Q: This site on profilin poses a mixed chemical problem: a binder has to cover hydrophobic side chains on strands and helices while accommodating both positive and negative charges nearby.

The target sequence is: MNPLPKLLEDCLISTKHVERAAVFVAKTCDITAASNFTVCLEEIQIFLDAFKHLNETMKKGLIFRDKPYTCVRADKHSIYAKNEGRGLILVRTALYVIVATYSQTMHPSICVEAVEKLGDYLREKGK

The starting minibinder, 64 residues long, is: SFSKFRQVLIGLEFYDDPNKTPSFEEVEAEVKKILGRDLTPEEREALEAAYKRFLEIRKKEQAQ

A model of the two together, with the target as the first chain:
Amino acid sequence: MNPLPKLLEDCLISTKHVERAAVFVAKTCDITAASNFTVCLEEIQIFLDAFKHLNETMKKGLIFRDKPYTCVRADKHSIYAKNEGRGLILVRTALYVIVATYSQTMHPSICVEAVEKLGDYLREKGK
Amino acid sequence: SFSKFRQVLIGLEFYDDPNKTPSFEEVEAEVKKILGRDLTPEEREALEAAYKRFLEIRKKEQAQ
């Protein structure tokens, strides 16, 4: 039984500060869980590429859904980006990437905290 | 788990008002008010690093 759909709902969506969330397997690009979020293969590959080129990501940010997101943080575990009150949060574990958004009415720090906590939980489980 | 101080640091990095660039002293004063206490030396060092990142982000946004 895959626990990730329930974890997305209970740990992220329930906070009211995560708009959309998905988890994909980094090696295969398979989406293993999603809530309110349809992510295509091209977007998954862009997210993985962002982790491969951290200096470029920090300098140039990301284009997401035709909007230019400015990168706030980029390291091997986390990429945070924002555009006009909206945000895109990527957290990498050994097996997965968690991708989440927040909207203009949501608090970025609460969104980031929730996603990072889920990432930490997965790492504690060896995943 | 996230501490209140870590949440405040993230808030600074995401601060979005294009018409205000507060000084470090103003940011430090606001953080102390939110926390209800003075900062430790370690916390002040972390806040200085976050403030530098905030200025870098602001510079990137202005170049657009």

What kind of evidence do we have?

A: Every structure and every effect on binding is computed, with nothing measured.

Q: How do the binder substitutions F2Q and D16T alter recognition of the target?

A: Predicted recognition worsens. In the starting design, F2 lies against target V112, E113 and E116, while D16 forms a salt bridge with target K82 and a hydrogen bond to the G85 backbone. The variant cannot be placed reliably; losing either the ring or the charge could be responsible.

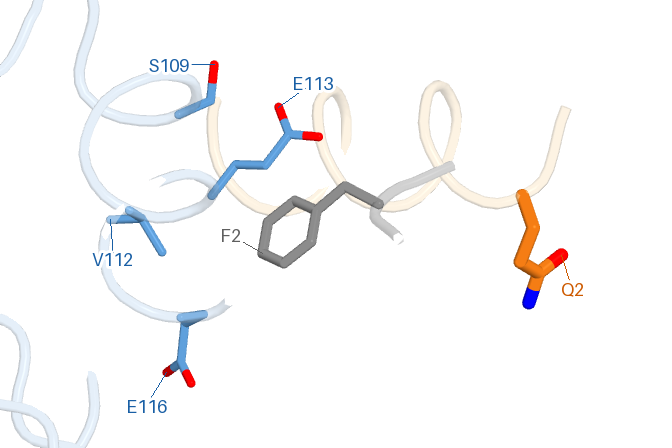
F2Q is overlaid on the earlier pose near target V112, E113 and E116, with the old side chain gray, the new one orange and target residues blue. Dashes in these pictures mark polar contacts in a single prediction; the discussion ignores those that don't recur across predictions.

Q: Will E13R with K60G let the binder engage more strongly?

A: No, far less strongly in the prediction. E13 originally touches target V72, and K60 hydrogen-bonds to the backbone of target M58. No dependable pose emerges, so the charge reversal and the flexible glycine in helix 3 both remain suspects.

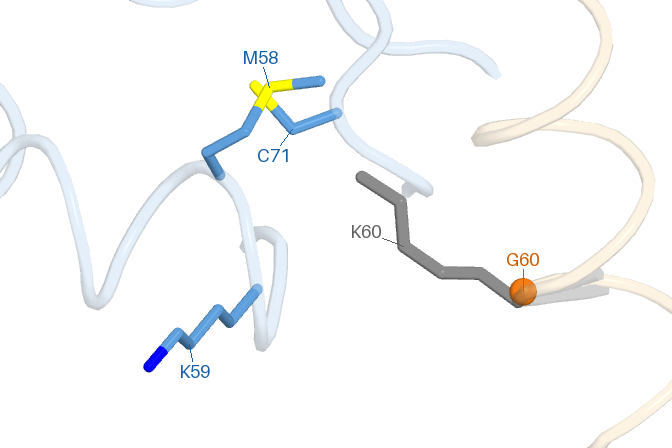
K60G is overlaid on the earlier pose beside target M58, K59 and C71.

Q: Should I worry that F2H with D16W might wreck binding?

A: Yes, binding is predicted to worsen greatly. Histidine makes the ring at position 2 more polar, and tryptophan cannot replace the salt bridge to target K82. Where the new side chains settle is uncertain.

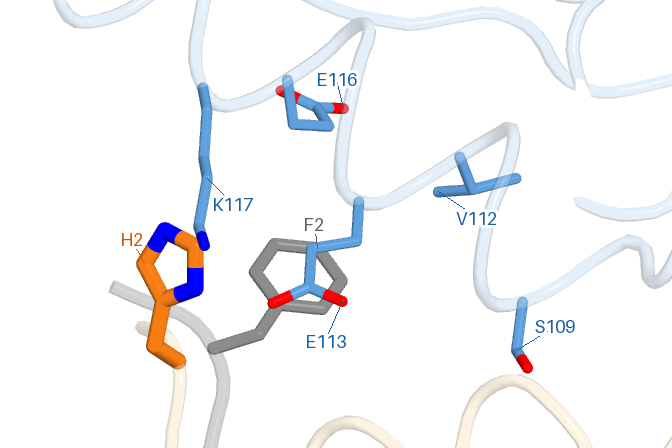
F2H is overlaid on the earlier pose near target V112, E113 and E116.

Q: Do R53Q and I57V weaken or strengthen binding?

A: They strengthen predicted binding greatly, giving the best design so far. Both sit in helix 3. R53 has no steady contact, whereas Q53 hydrogen-bonds to the backbones of target M58 and C71 and rests against M58 and V72. Shortening residue 57 shifts its contact from target V72 to T70, and binder E13 gains a salt bridge with target R73. The helix may seat better, but neither substitution can take sole credit.

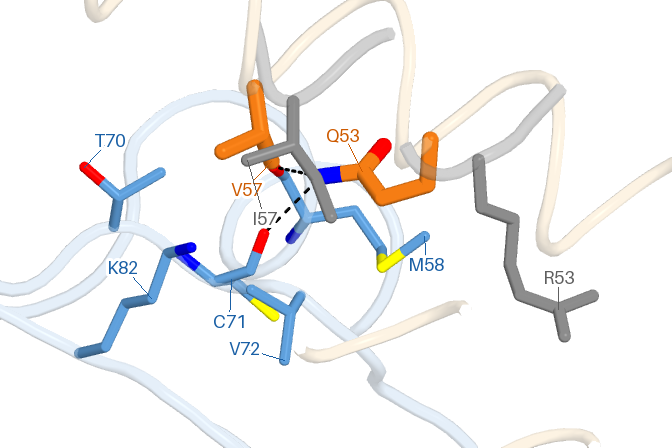
I57V and R53Q are shown with target M58, T70, C71 and V72.

Q: With those carried forward, would adding F2Y and K60R make it bind less well?

A: Yes, less well, as modelled. Y2 keeps the contacts of F2 with target E113, E116 and K117 and adds a backbone hydrogen bond to D120. R60 bonds to the backbones of target M58 and K59, where lysine reaches only K59. These added contacts don't explain the decline.

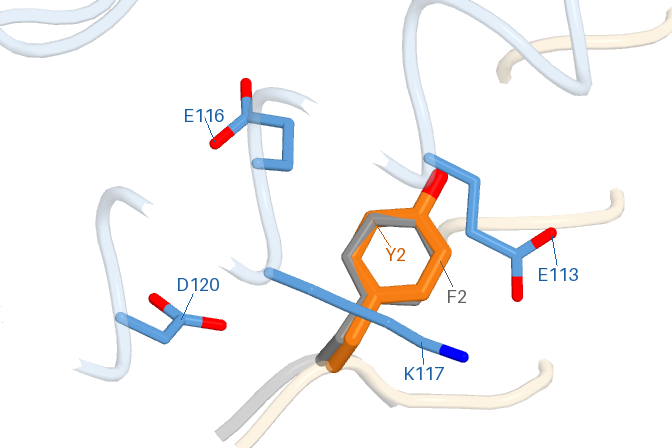
F2Y is shown with target E113, E116, K117 and D120.

Q: Does a variant with Q7M and F14D retain less affinity?

A: Yes, far less predicted affinity. Binder F14 sits among target V72, Y80, Y102, P108 and V112, where burying an aspartate would probably be costly. Methionine also gives up the hydrogen bond from Q7 to target E113. The variant has no trustworthy placement.

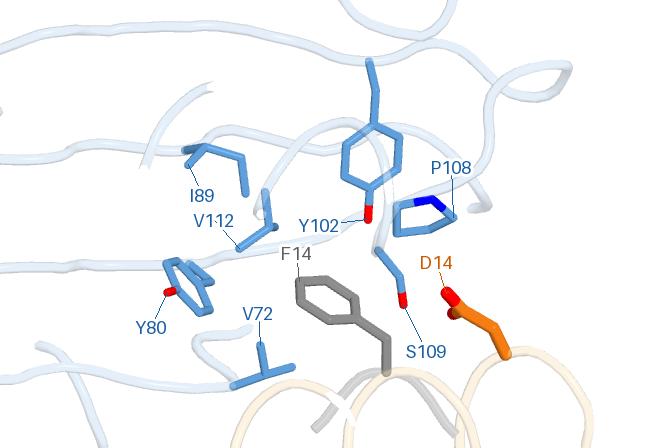
F14D is overlaid on the earlier pose among target V72, Y80, Y102, P108 and V112.

Q: How do E13R and F14S alter recognition?

A: Computed recognition worsens sharply, leaving the pose unresolved. Serine is probably too small and polar for the hydrophobic patch under F14, and arginine would put a like charge where E13 pairs with target R73.

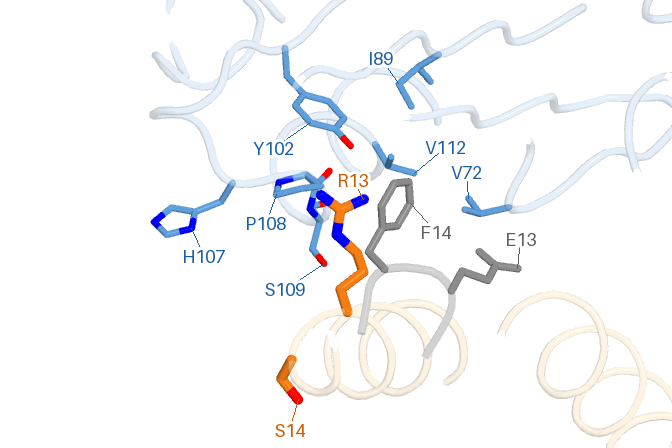
F14S and E13R are overlaid on the earlier pose near target V72, Y102, P108 and V112.

Q: Will S1K with V57H make engagement stronger?

A: No, it is expected to be much weaker. S1 only grazes target D120, while V57 rests on target T70. A larger, polar histidine may fit poorly against that strand, though there is no reliable pose to confirm it.

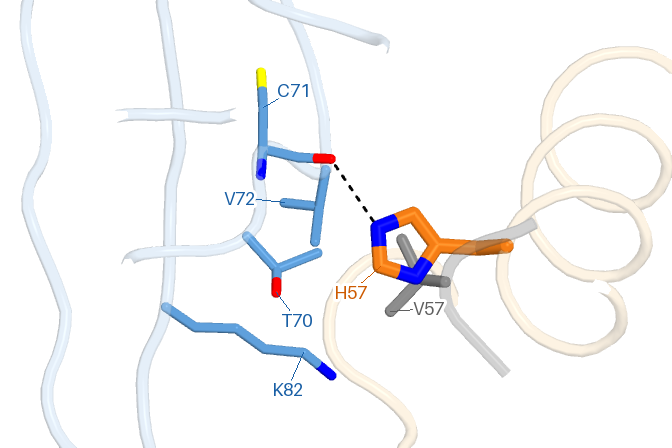
V57H is shown with target T70, C71, V72 and K82.

Q: Is there reason to worry about S1Y with E61W?

A: Yes, predicted binding falls steeply. Tyrosine adds bulk at the binder's lightly engaged tip, and tryptophan removes the salt bridge between E61 and target K82. That lost pair is a plausible cause, but the new arrangement is uncertain.

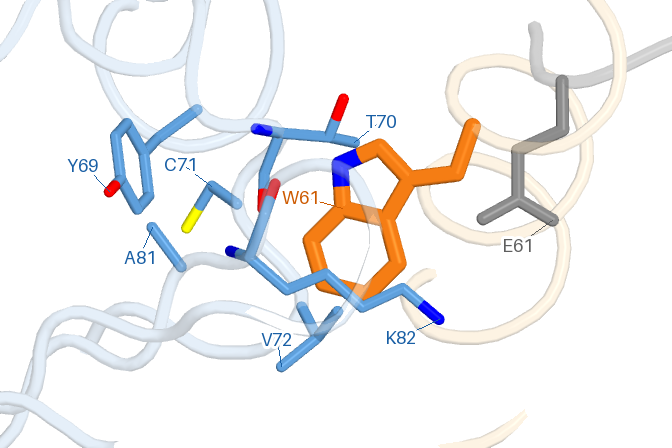
E61W is overlaid on the earlier pose near target T70, V72 and K82.

Q: Do F2K and Q7R weaken or strengthen binding?

A: They weaken it greatly in the prediction. F2 lies along target E113, E116 and K117, and Q7 hydrogen-bonds to E113. Positive charges might seem suited to those glutamates, yet no convincing pose results. Shape may matter more here than charge.

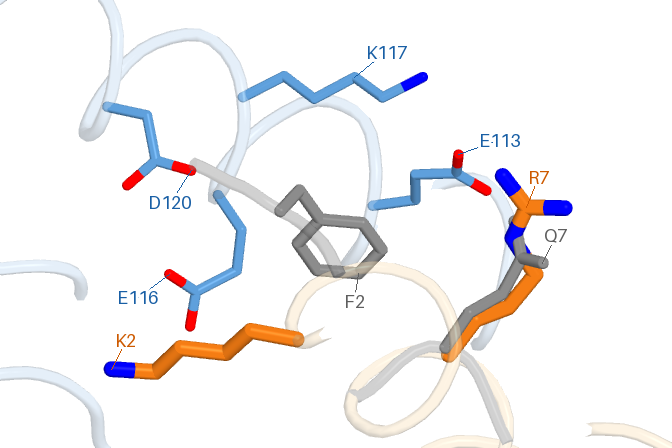
F2K and Q7R are overlaid on the earlier pose near target E113, E116, K117 and D120.

Q: Would a variant with R6K and K60Y bind less well than the best design so far?

A: Yes, far less well, as computed. R6 forms a salt bridge with target E116, although it also sits near target R73, and K60 bonds to the backbone of target K59. Lysine at 6 keeps the charge with less reach, while tyrosine at 60 replaces a flexible amine with a ring. With the pose uncertain, either could matter.

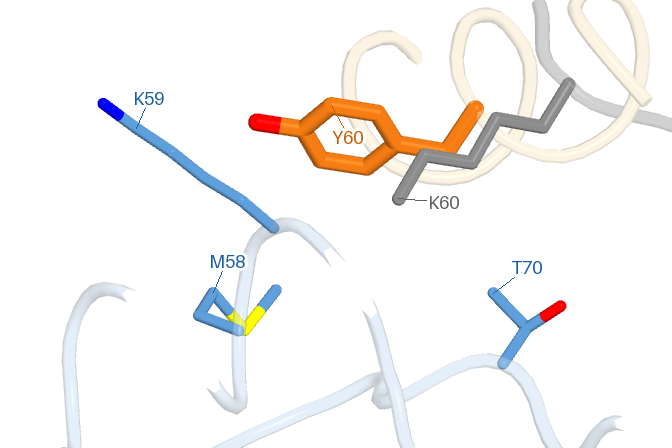
K60Y is shown with target M58, K59 and T70.

Q: Does the binder retain less affinity with E13A and V31A?

A: No, its predicted affinity rises, and this becomes the best design so far. E13 touches target V72, R73 and Y80; alanine keeps only Y80 and loses the salt bridge. Position 31, in helix 2, has no steady target contact before or after. Binder R6 and I10 gain packing against target E116 and E113 respectively, while F2 loses its packing. The contacts don't readily explain the gain.

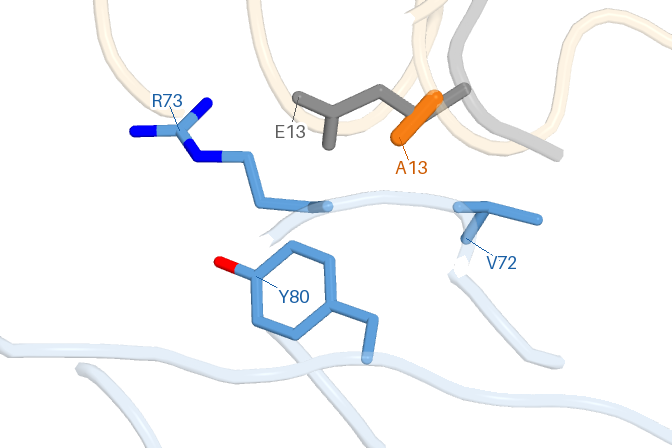
E13A is shown with target V72, R73 and Y80.

Q: From there, how do K60E and E61L alter recognition?

A: Modelled recognition becomes much worse. Binder K60 bonds to the backbones of target M58 and K59, but glutamate cannot donate those hydrogen bonds and merely brushes K59. L61 loses the salt bridge with target K82 and finds no lasting partner. Helix 3 appears to lose two polar anchors.

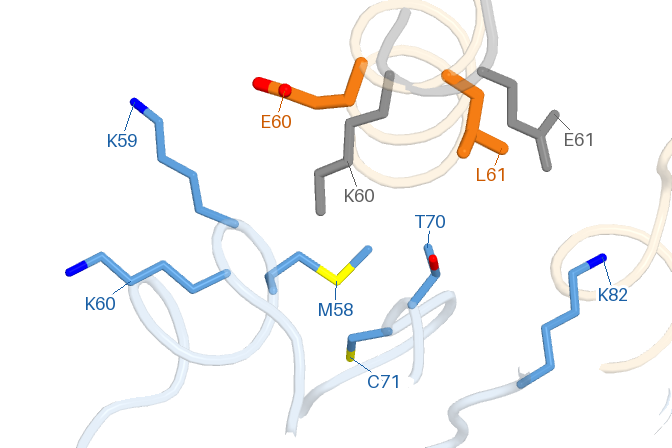
Binder substitutions K60E and E61L are shown with target M58, K59 and K82.

Q: Will A13E with Q53R let the binder engage more strongly?

A: Yes, more strongly by prediction, making this the best design so far. Both restore starting residues. E13 trades alanine's contact with target Y80 for V72 and the R73 salt bridge. Q53 touches target M58 and A74; R53 keeps M58, bonds to the V72 backbone and lies against R73. Binder E13 may offset that meeting of like charges. F2 also regains its packing.

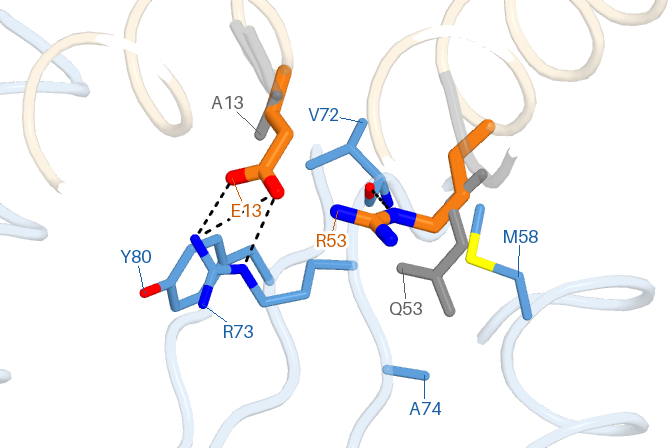
Q53R and A13E are shown with target M58, V72, R73, A74 and Y80.

Q: Do F2Y and V57I weaken or strengthen that design's binding?

A: They weaken predicted binding greatly. Y2 loses the contacts with target E113, E116 and K117. V57 touches both target T70 and V72, whereas I57 keeps only V72, and binder K60 loses its bond to target M58. The extra carbon may displace helix 3, but tyrosine could share the blame.

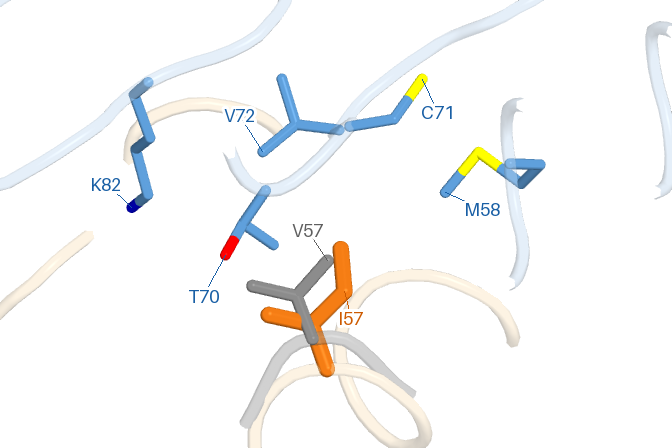
V57I is shown with target M58, T70 and V72.

Q: Would a variant with F2M and E13Y bind less well?

A: Yes, it is predicted to bind less well. M2 only skims target E116, K117 and D120, in place of the phenylalanine's packing. Y13 touches target V72, R73 and Y80 but cannot form the salt bridge. Its wider coverage apparently fails to make up for these losses.

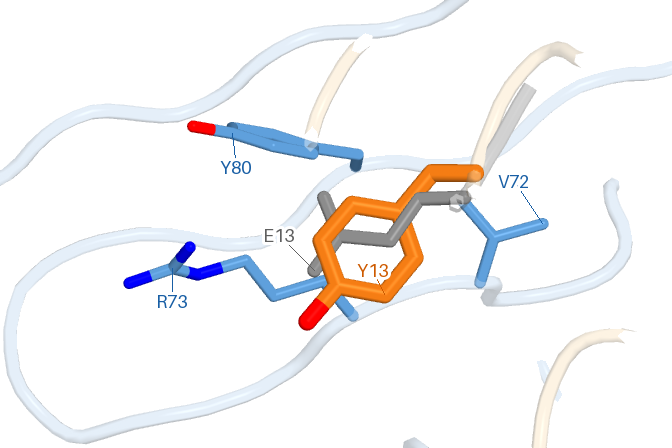
E13Y is shown with target V72, R73 and Y80.

Q: Which design is best overall?

A: The one from the A13E and Q53R step: SFSKFRQVLIGLEFYDDPNKTPSFEEVEAEAKKILGRDLTPEEREALEAAYKRFLEVRKKEQAQ

It differs from the start only by V31A and I57V, yet its predicted binding is far better and its modelled interface is confident. Only residue 57 of the two touches the target, but neither substitution is tested alone.

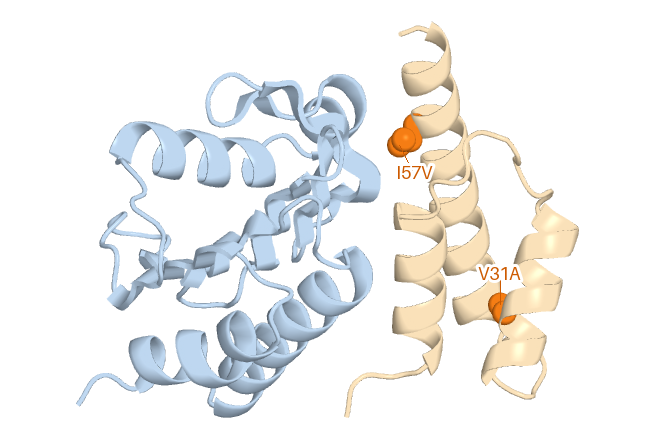
The final complex shows the target in pale blue and the binder in pale orange, with V31A and I57V as orange spheres.

Q: What does this target want from a binder?

A: The predictions favor a hydrophobic centre on helix 1, with F14 among target V72, Y80, Y102, P108 and V112, and I10 against target S109 and V112. Beside it, they favor phenylalanine at 2, along target E113, E116 and K117. Polar partners surround this centre: binder R6 with target E116 and D120, Q7 with target E113, and E13 with target R73, although alanine at 13 is tolerated alongside Q53 and A31.

On helix 3, they favor a compact valine at 57, a donor to the target backbone at 53 (arginine or glutamine), lysine at 60, and glutamate at 61 for target K82.

They disfavor variants with small polar or charged residues at 14, replacements for F2, arginine at 13, larger residues at 57, or hydrophobic residues at 61. Since every step pairs two substitutions, each single-position preference remains an inference.